# Designing a minibinder for a phage tail assembly protein

The surface covered by this binder is a largely helical patch on a phage tail assembly protein from a Gammaproteobacteria bacterium. Methionines and isoleucines offer nonpolar packing, while serines, threonine and glutamates among them offer hydrogen bonds.

Target sequence: MENEVNILAEEKPKSIKLADGKEYKLPPIDMTTLANIEKTMGFGLGKLGTKIENETMSTMRSLIYALLKEEQPGLDIDKVGHLITLKEMSAIAETISEIMAVAS

Starting binder: DEEEEEMEEILEEAKEELEEVEEEGAGSPLERGLIGFTLNLLIFLYKHYKESDDEEEKELVFEVFEEIKKLIKKQIKKAKKSKKQ

Predicted starting complex, target first:
Amino acid sequence: MENEVNILAEEKPKSIKLADGKEYKLPPIDMTTLANIEKTMGFGLGKLGTKIENETMSTMRSLIYALLKEEQPGLDIDKVGHLITLKEMSAIAETISEIMAVAS
Amino acid sequence: DEEEEEMEEILEEAKEELEEVEEEGAGSPLERGLIGFTLNLLIFLYKHYKESDDEEEKELVFEVFEEIKKLIKKQIKKAKKSKKQ
Repeated sequence: MENEVNILAEEKPKSIKLADGKEYKLPPIDMTTLANIEKTMGFGLGKLGTKIENETMSTMRSLIYALLKEEQPGLDIDKVGHLITLKEMSAIAETISEIMAVAS
Repeated sequence: DEEEEEMEEILEEAKEELEEVEEEGAGSPLERGLIGFTLNLLIFLYKHYKESDDEEEKELVFEVFEEIKKLIKKQIKKAKKSKKQ
């Protein structure tokens, strides 16, 4: 009998540990996720480069909020701001880099 | 301060490389915006380093700066491989 359990290893969970020590699951970065980000941010991702360059910290917080709220629907943006400290900044920047690479 | 001087040199190099990317028309607008974003993070970390009186905080800031430096180098390399259109 083959193990027909679809291996959740293909799930390749993308997660990010934030300042509270918890792992937050990230959705796959596909067109549905990008569309949800656009809806949450209130602007099309064609403007993301300009926004993130000009309003770097607030745009970074909003983008991470938009990404996380799909798996954590009760999460608010002020809490996201408290979860990003200096320790998390490198992982956050890498995540944003991946989002923008898919969006390009 | 050797770390401060290193950060200044890295920032100047990154600014010059972004200018080159823009002048060559390399990379998409999103790729250029991403480099600009990452450069802004480096600038923020540099200012935080200079303004901090806490040696443990300065050490953490420098470590994070070095990690983000690696990220911006990858972003610039990728943008330069992208064809102008």

The 85-residue binder meets the target with its second and third helices. Each variant is made from the best design so far, called the reference, and compared with it. All structures and changes in binding are computed, not measured.

## 1. V64A

Binder Val64, in helix 3, only grazes target Leu86, Met89 and Ser90. What V64A does is reduce predicted binding. Alanine no longer reaches Met89, binder Leu45 also loses that methionine, and binder Glu67 loses its hydrogen bond to Ser90. Valine may be a spacer that keeps its neighbors seated. The starting design remains the reference.

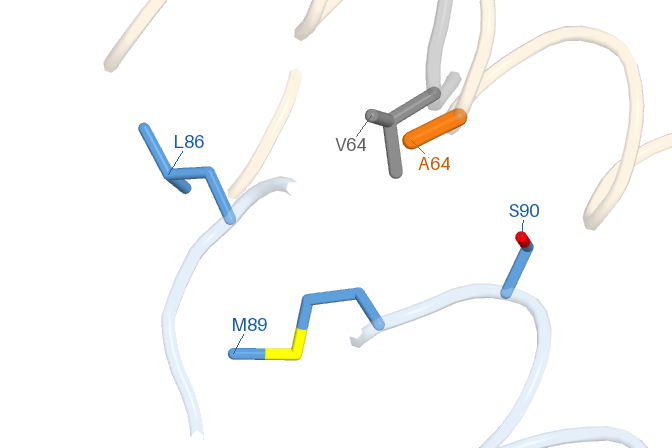
V64A, with the old side chain in gray, the new one in orange, and target Leu86, Met89 and Ser90 in blue. In every panel, a dashed line is a polar contact in that particular model; some don't hold up in repeat predictions, and the text doesn't count them.

## 2. L41A and Q75T

Binder Leu41, in helix 2, rests against target Met57 and Met60, while Gln75, in helix 3, hydrogen-bonds to target Ser97. Together these edits probably make a far worse binder. No reliable pose emerges. Both shorter side chains may fall short of their partners, but their effects cannot be separated.

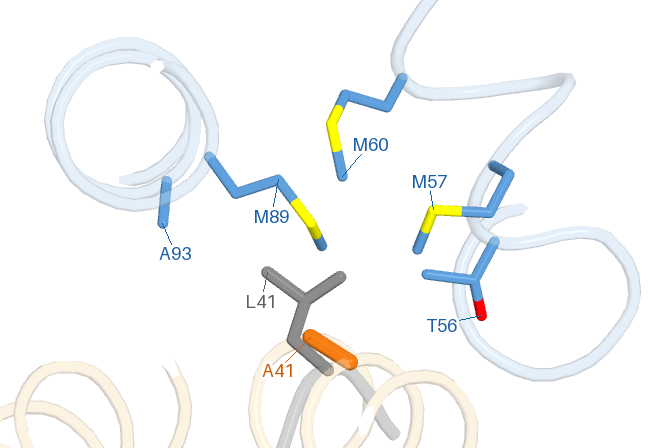
L41A beside target Met57, Met60 and Met89.

## 3. N40R

Binder Asn40, in helix 2, hydrogen-bonds to target Thr56 and the backbone of target Glu53. For N40R, predicted affinity falls sharply. Arginine keeps the backbone bond and touches both residues, but loses the bond to Thr56. The compact amide seems better sized to bridge the two.

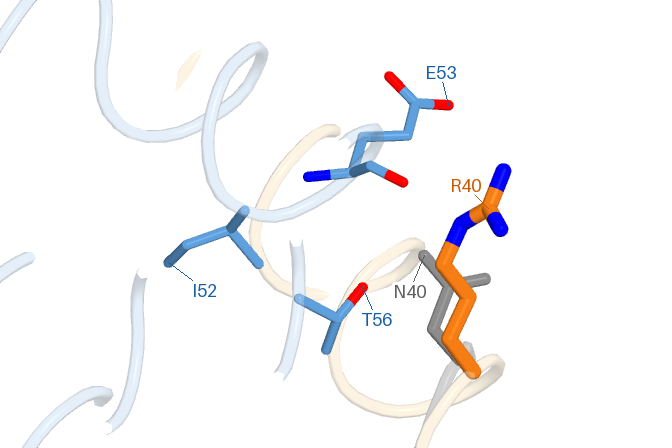
N40R beside target Ile52, Glu53 and Thr56.

## 4. V64L

This edit enlarges binder Val64, which lightly touches target Leu86, Met89 and Ser90. The variant is expected to bind much more weakly than the reference, and its placement is uncertain. Since alanine also loses, the site seems to suit valine's intermediate size or its branching close to the backbone.

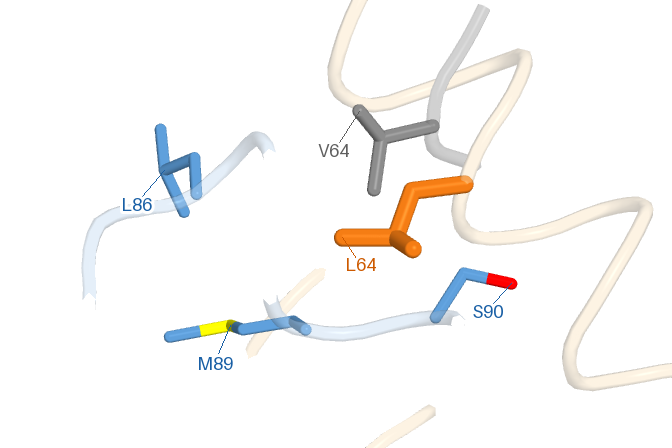
V64L beside target Leu86, Met89 and Ser90.

## 5. F37W and L45S

In binder helix 2, Phe37 nestles among target Ile52, Thr56, Met60 and Ile96, and Leu45 meets target Met89. The edited interface is predicted to be far worse than the reference's. Tryptophan trades Thr56 for target Ala93, and serine holds no steady contact. Binder His48 gains target Leu86, but binder Glu67 loses its hydrogen bond. The bulkier ring, the missing leucine, or both could be responsible.

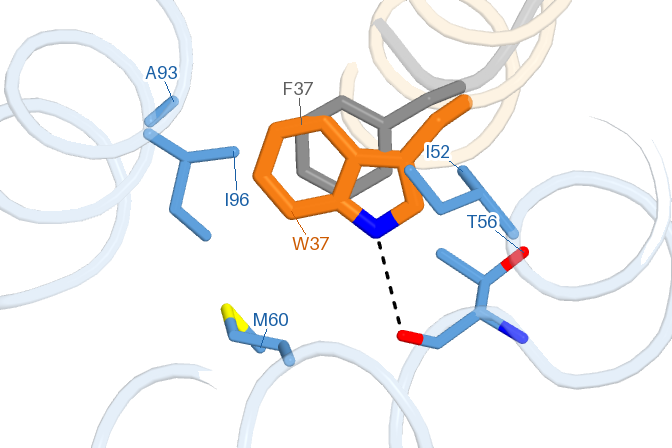
F37W among target Ile52, Thr56, Met60, Ala93 and Ile96.

## 6. L34F and L41Y

Two leucines in binder helix 2 become aromatic: Leu34, against target Ser97 and Met100, and Leu41, against target Met57 and Met60. The effect is a large drop in predicted binding. With no dependable pose to inspect, crowding by the rigid rings is only a guess.

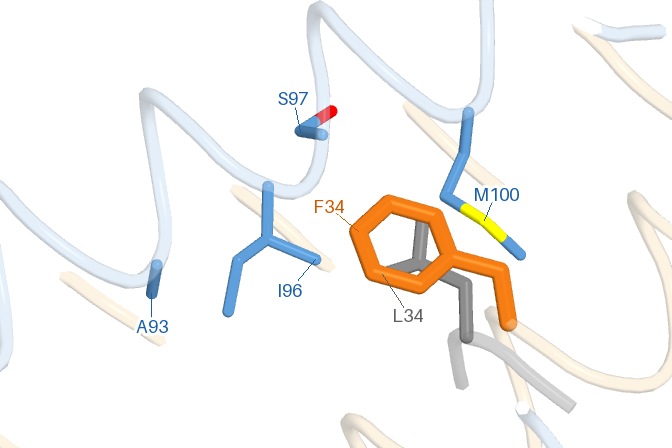
L34F beside target Ile96, Ser97 and Met100.

## 7. L71Q

Binder Leu71, in helix 3, lies against target Ala93 and Glu94. The prediction for L71Q is a better binder. Glutamine still touches Glu94 and adds hydrogen bonds to the backbones of target Ser90 and Glu94 and to the Ser90 side chain. An amide probably suits this polar stretch because it can pair with groups that leucine cannot. This variant becomes the reference.

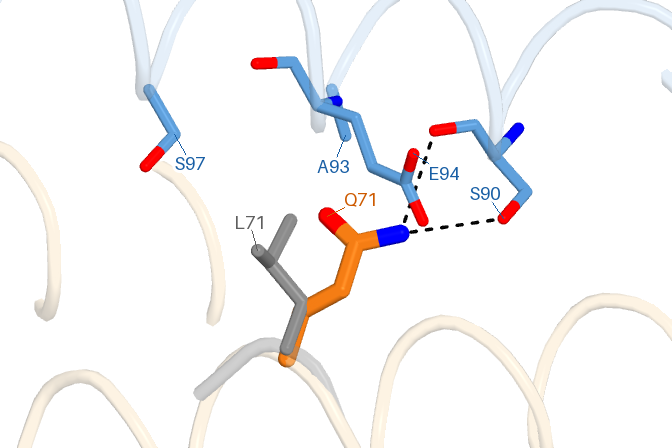
L71Q beside target Ser90, Ala93, Glu94 and Ser97.

## 8. L30M and F37Y

In the new reference, binder Leu30, in helix 2, touches target Leu48, Ala103 and Ser104, and binder Phe37 reaches target Ala93 alongside its earlier partners. With L30M and F37Y, computed affinity falls steeply. Methionine contacts only target Met100, tyrosine loses target Ile52 and Ala93, and binder Leu41 and Leu45 both release target Met89. A hydroxyl may be costly in this mostly nonpolar pocket, though neither edit is isolated.

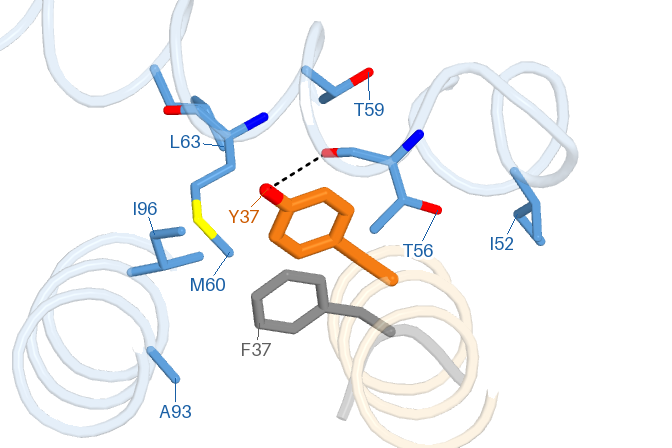
F37Y among target Ile52, Thr56, Met60, Ala93 and Ile96.

## 9. F44G and L60W

Binder Phe44, in helix 2, covers target Met57 and Met89, while binder Leu60, in helix 3, leans on target Lys87. This variant is expected to show far weaker binding, and it cannot be placed with confidence. Glycine removes the ring and tends to destabilize helices, while tryptophan adds bulk, so either could contribute.

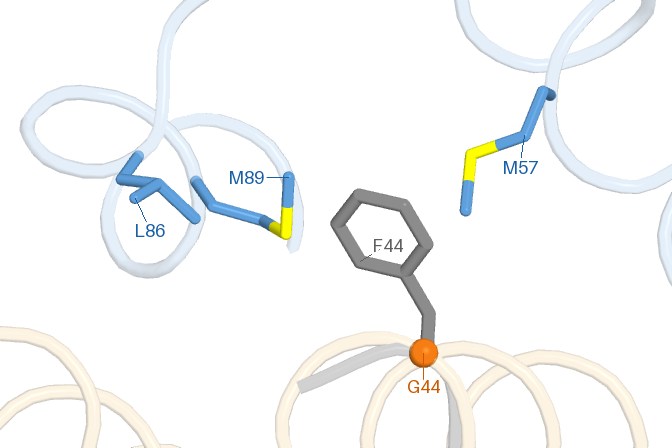
F44G beside target Met57, Leu86 and Met89, with the variant laid onto the earlier design's pose.

## 10. F37I

Binder Phe37, which contacts target Ile52, Thr56, Met60, Ala93 and Ile96, now changes alone. The modelled interface is worse than the reference's. Isoleucine keeps Ile52 and Ile96 and gains target Leu48, but loses the rest. The pose shifts, taking binder Leu30 off target Ala103 and Ser104. Taken with the tryptophan and tyrosine variants, this suggests that the pocket selects for shape as well as nonpolar character.

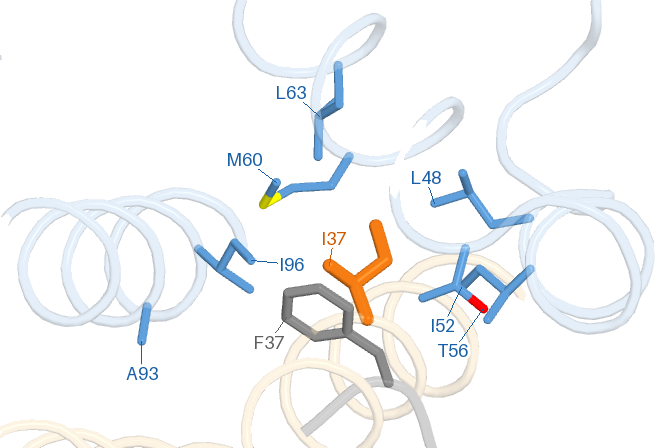
F37I among target Leu48, Ile52, Thr56, Met60 and Ile96.

## 11. V64A

Binder Val64, still brushing target Leu86, Met89 and Ser90, is again shortened, now with binder Gln71 present. What the edit does here is greatly reduce predicted binding. Alanine again loses Met89, and the pose shifts, separating binder Leu30 from target Ser104 and binder Leu34 from target Ser97. A light contact may thus help position distant parts of the interface.

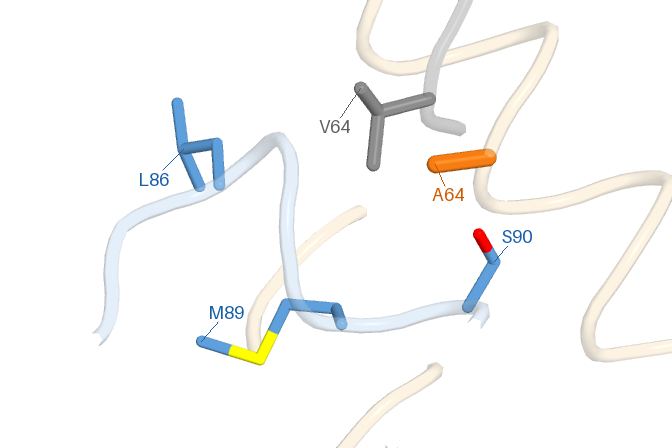
V64A near target Leu86, Met89 and Ser90.

## 12. L34Q

Binder Leu34 sits against target Ser97 and Met100. L34Q is predicted to be a much worse binder. Glutamine hydrogen-bonds to the Ser97 backbone but gives up Met100, and binder Asn40 loses its bond to the backbone of target Glu53. The same swap helps at binder position 71, but here one new bond apparently cannot repay the lost packing and disturbed contacts.

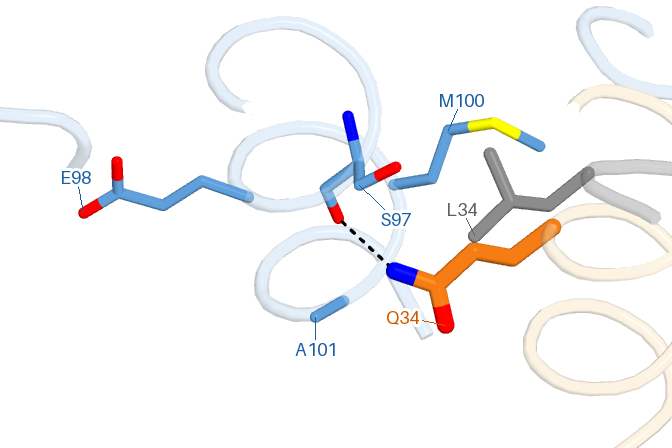
L34Q beside target Ser97, Glu98, Met100 and Ala101.

## 13. L34P and L60V

Binder Leu34 touches target Ser97 and Met100, and binder Leu60 touches target Lys87. For this pair of edits, predicted affinity falls. Valine retains Lys87, while proline keeps Ser97 and exchanges Met100 for target Ala101. Lost methionine packing or proline's strain on the helix could explain the result, but valine may share the cost.

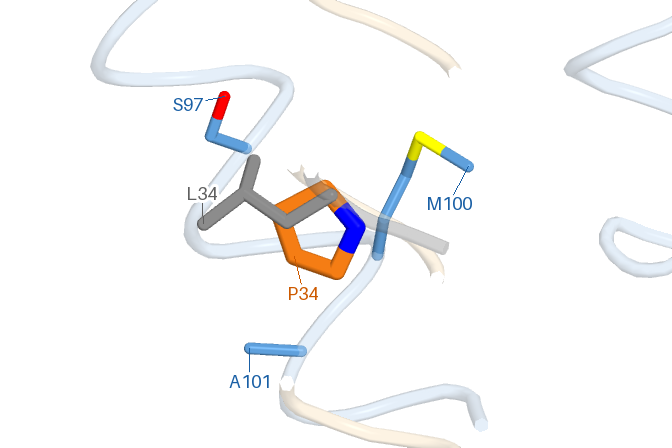
L34P beside target Ser97, Met100 and Ala101, with the old binder laid onto the new pose.

## 14. I10V and L30M

Binder Ile10, in helix 1, has no lasting contact with the target, while binder Leu30 meets target Leu48, Ala103 and Ser104. This variant is expected to bind far more strongly than the reference. Valine likewise stays off the interface, and methionine keeps Ala103 and Ser104 while trading Leu48 for target Met100.

The flexible, unbranched methionine may fit this end of the patch better, although an indirect contribution from I10V cannot be excluded. L30M also appears in variant 8, so any benefit seems to depend on the accompanying edit. Both edits join L71Q in the new reference.

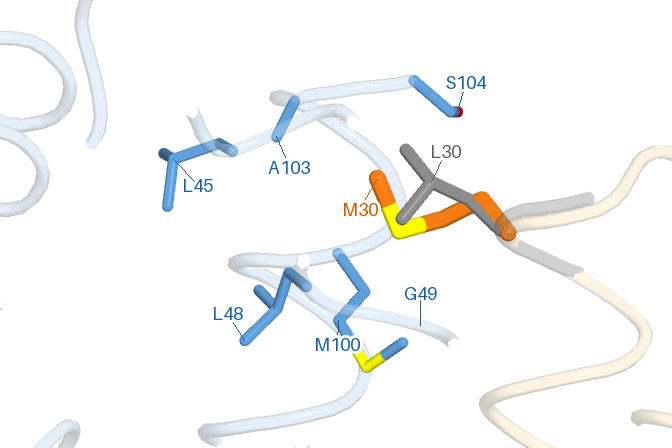
L30M beside target Leu48, Met100, Ala103 and Ser104.

## 15. G33S and E67K

Binder Gly33, in helix 2, skims target Gly49, Ile52, Glu53 and Met100, and binder Glu67, in helix 3, hydrogen-bonds to target Ser90. The predicted interface is about as good as the reference's. Serine contacts Gly49 and hydrogen-bonds to Glu53, while lysine touches Ser90 without the bond. Some packing is lost elsewhere, including binder Met30 against target Ala103. Gains and losses may cancel, and neither edit is kept.

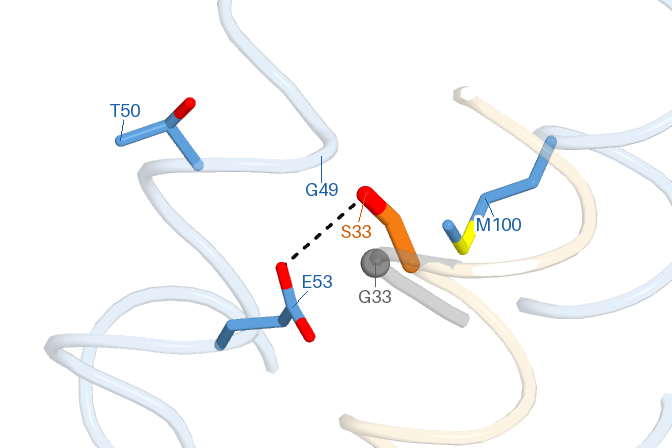
G33S beside target Gly49, Thr50, Glu53 and Met100.

## 16. E66Q

Binder Glu66, in helix 3, makes no steady target contact. What E66Q does, basically, is leave predicted binding as it was. Glutamine finds no partner on the target either, although binder Leu60 gains target Leu86. The charge here probably matters little, and the reference stands.

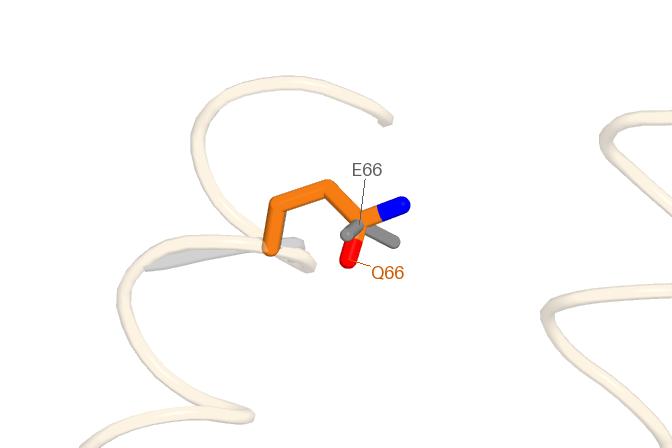
E66Q, with no target residue close enough to be drawn.

## What this target wants

The best design is variant 14, carrying I10V, L30M and L71Q. It is predicted to bind far better than the starting design, with a confidently modelled interface.

Final binder: DEEEEEMEEVLEEAKEELEEVEEEGAGSPMERGLIGFTLNLLIFLYKHYKESDDEEEKELVFEVFEEIKKQIKKQIKKAKKSKKQ

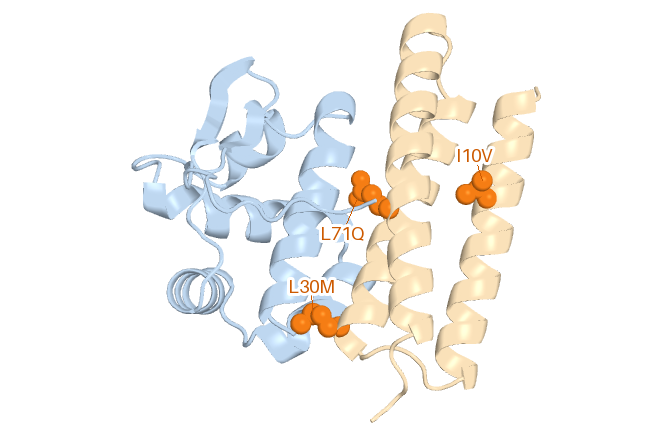
The final complex, with the target in pale blue, the binder in pale orange, and side chains that differ from the start as orange spheres.

The predictions favor a nonpolar ridge along binder helix 2. Phe37 occupies the pocket around target Ile52, Met60 and Ile96. Binder Leu41, Phe44 and Leu45 cover the target's cluster of Met57, Met60 and Met89, though these three binder positions are tested only in paired edits. Binder Leu34 and Met30, the latter favored alongside Val10, cover target Met100.

Amides are favored where they reach both backbone and hydroxyl groups: binder Asn40 at target Glu53 and Thr56, and binder Gln71 at target Ser90. At binder position 64, valine outperforms both alanine and leucine. The predictions argue against replacing the binder's ring at 37, putting arginine at 40 or glutamine at 34, and markedly shrinking or enlarging the side chains of the nonpolar ridge.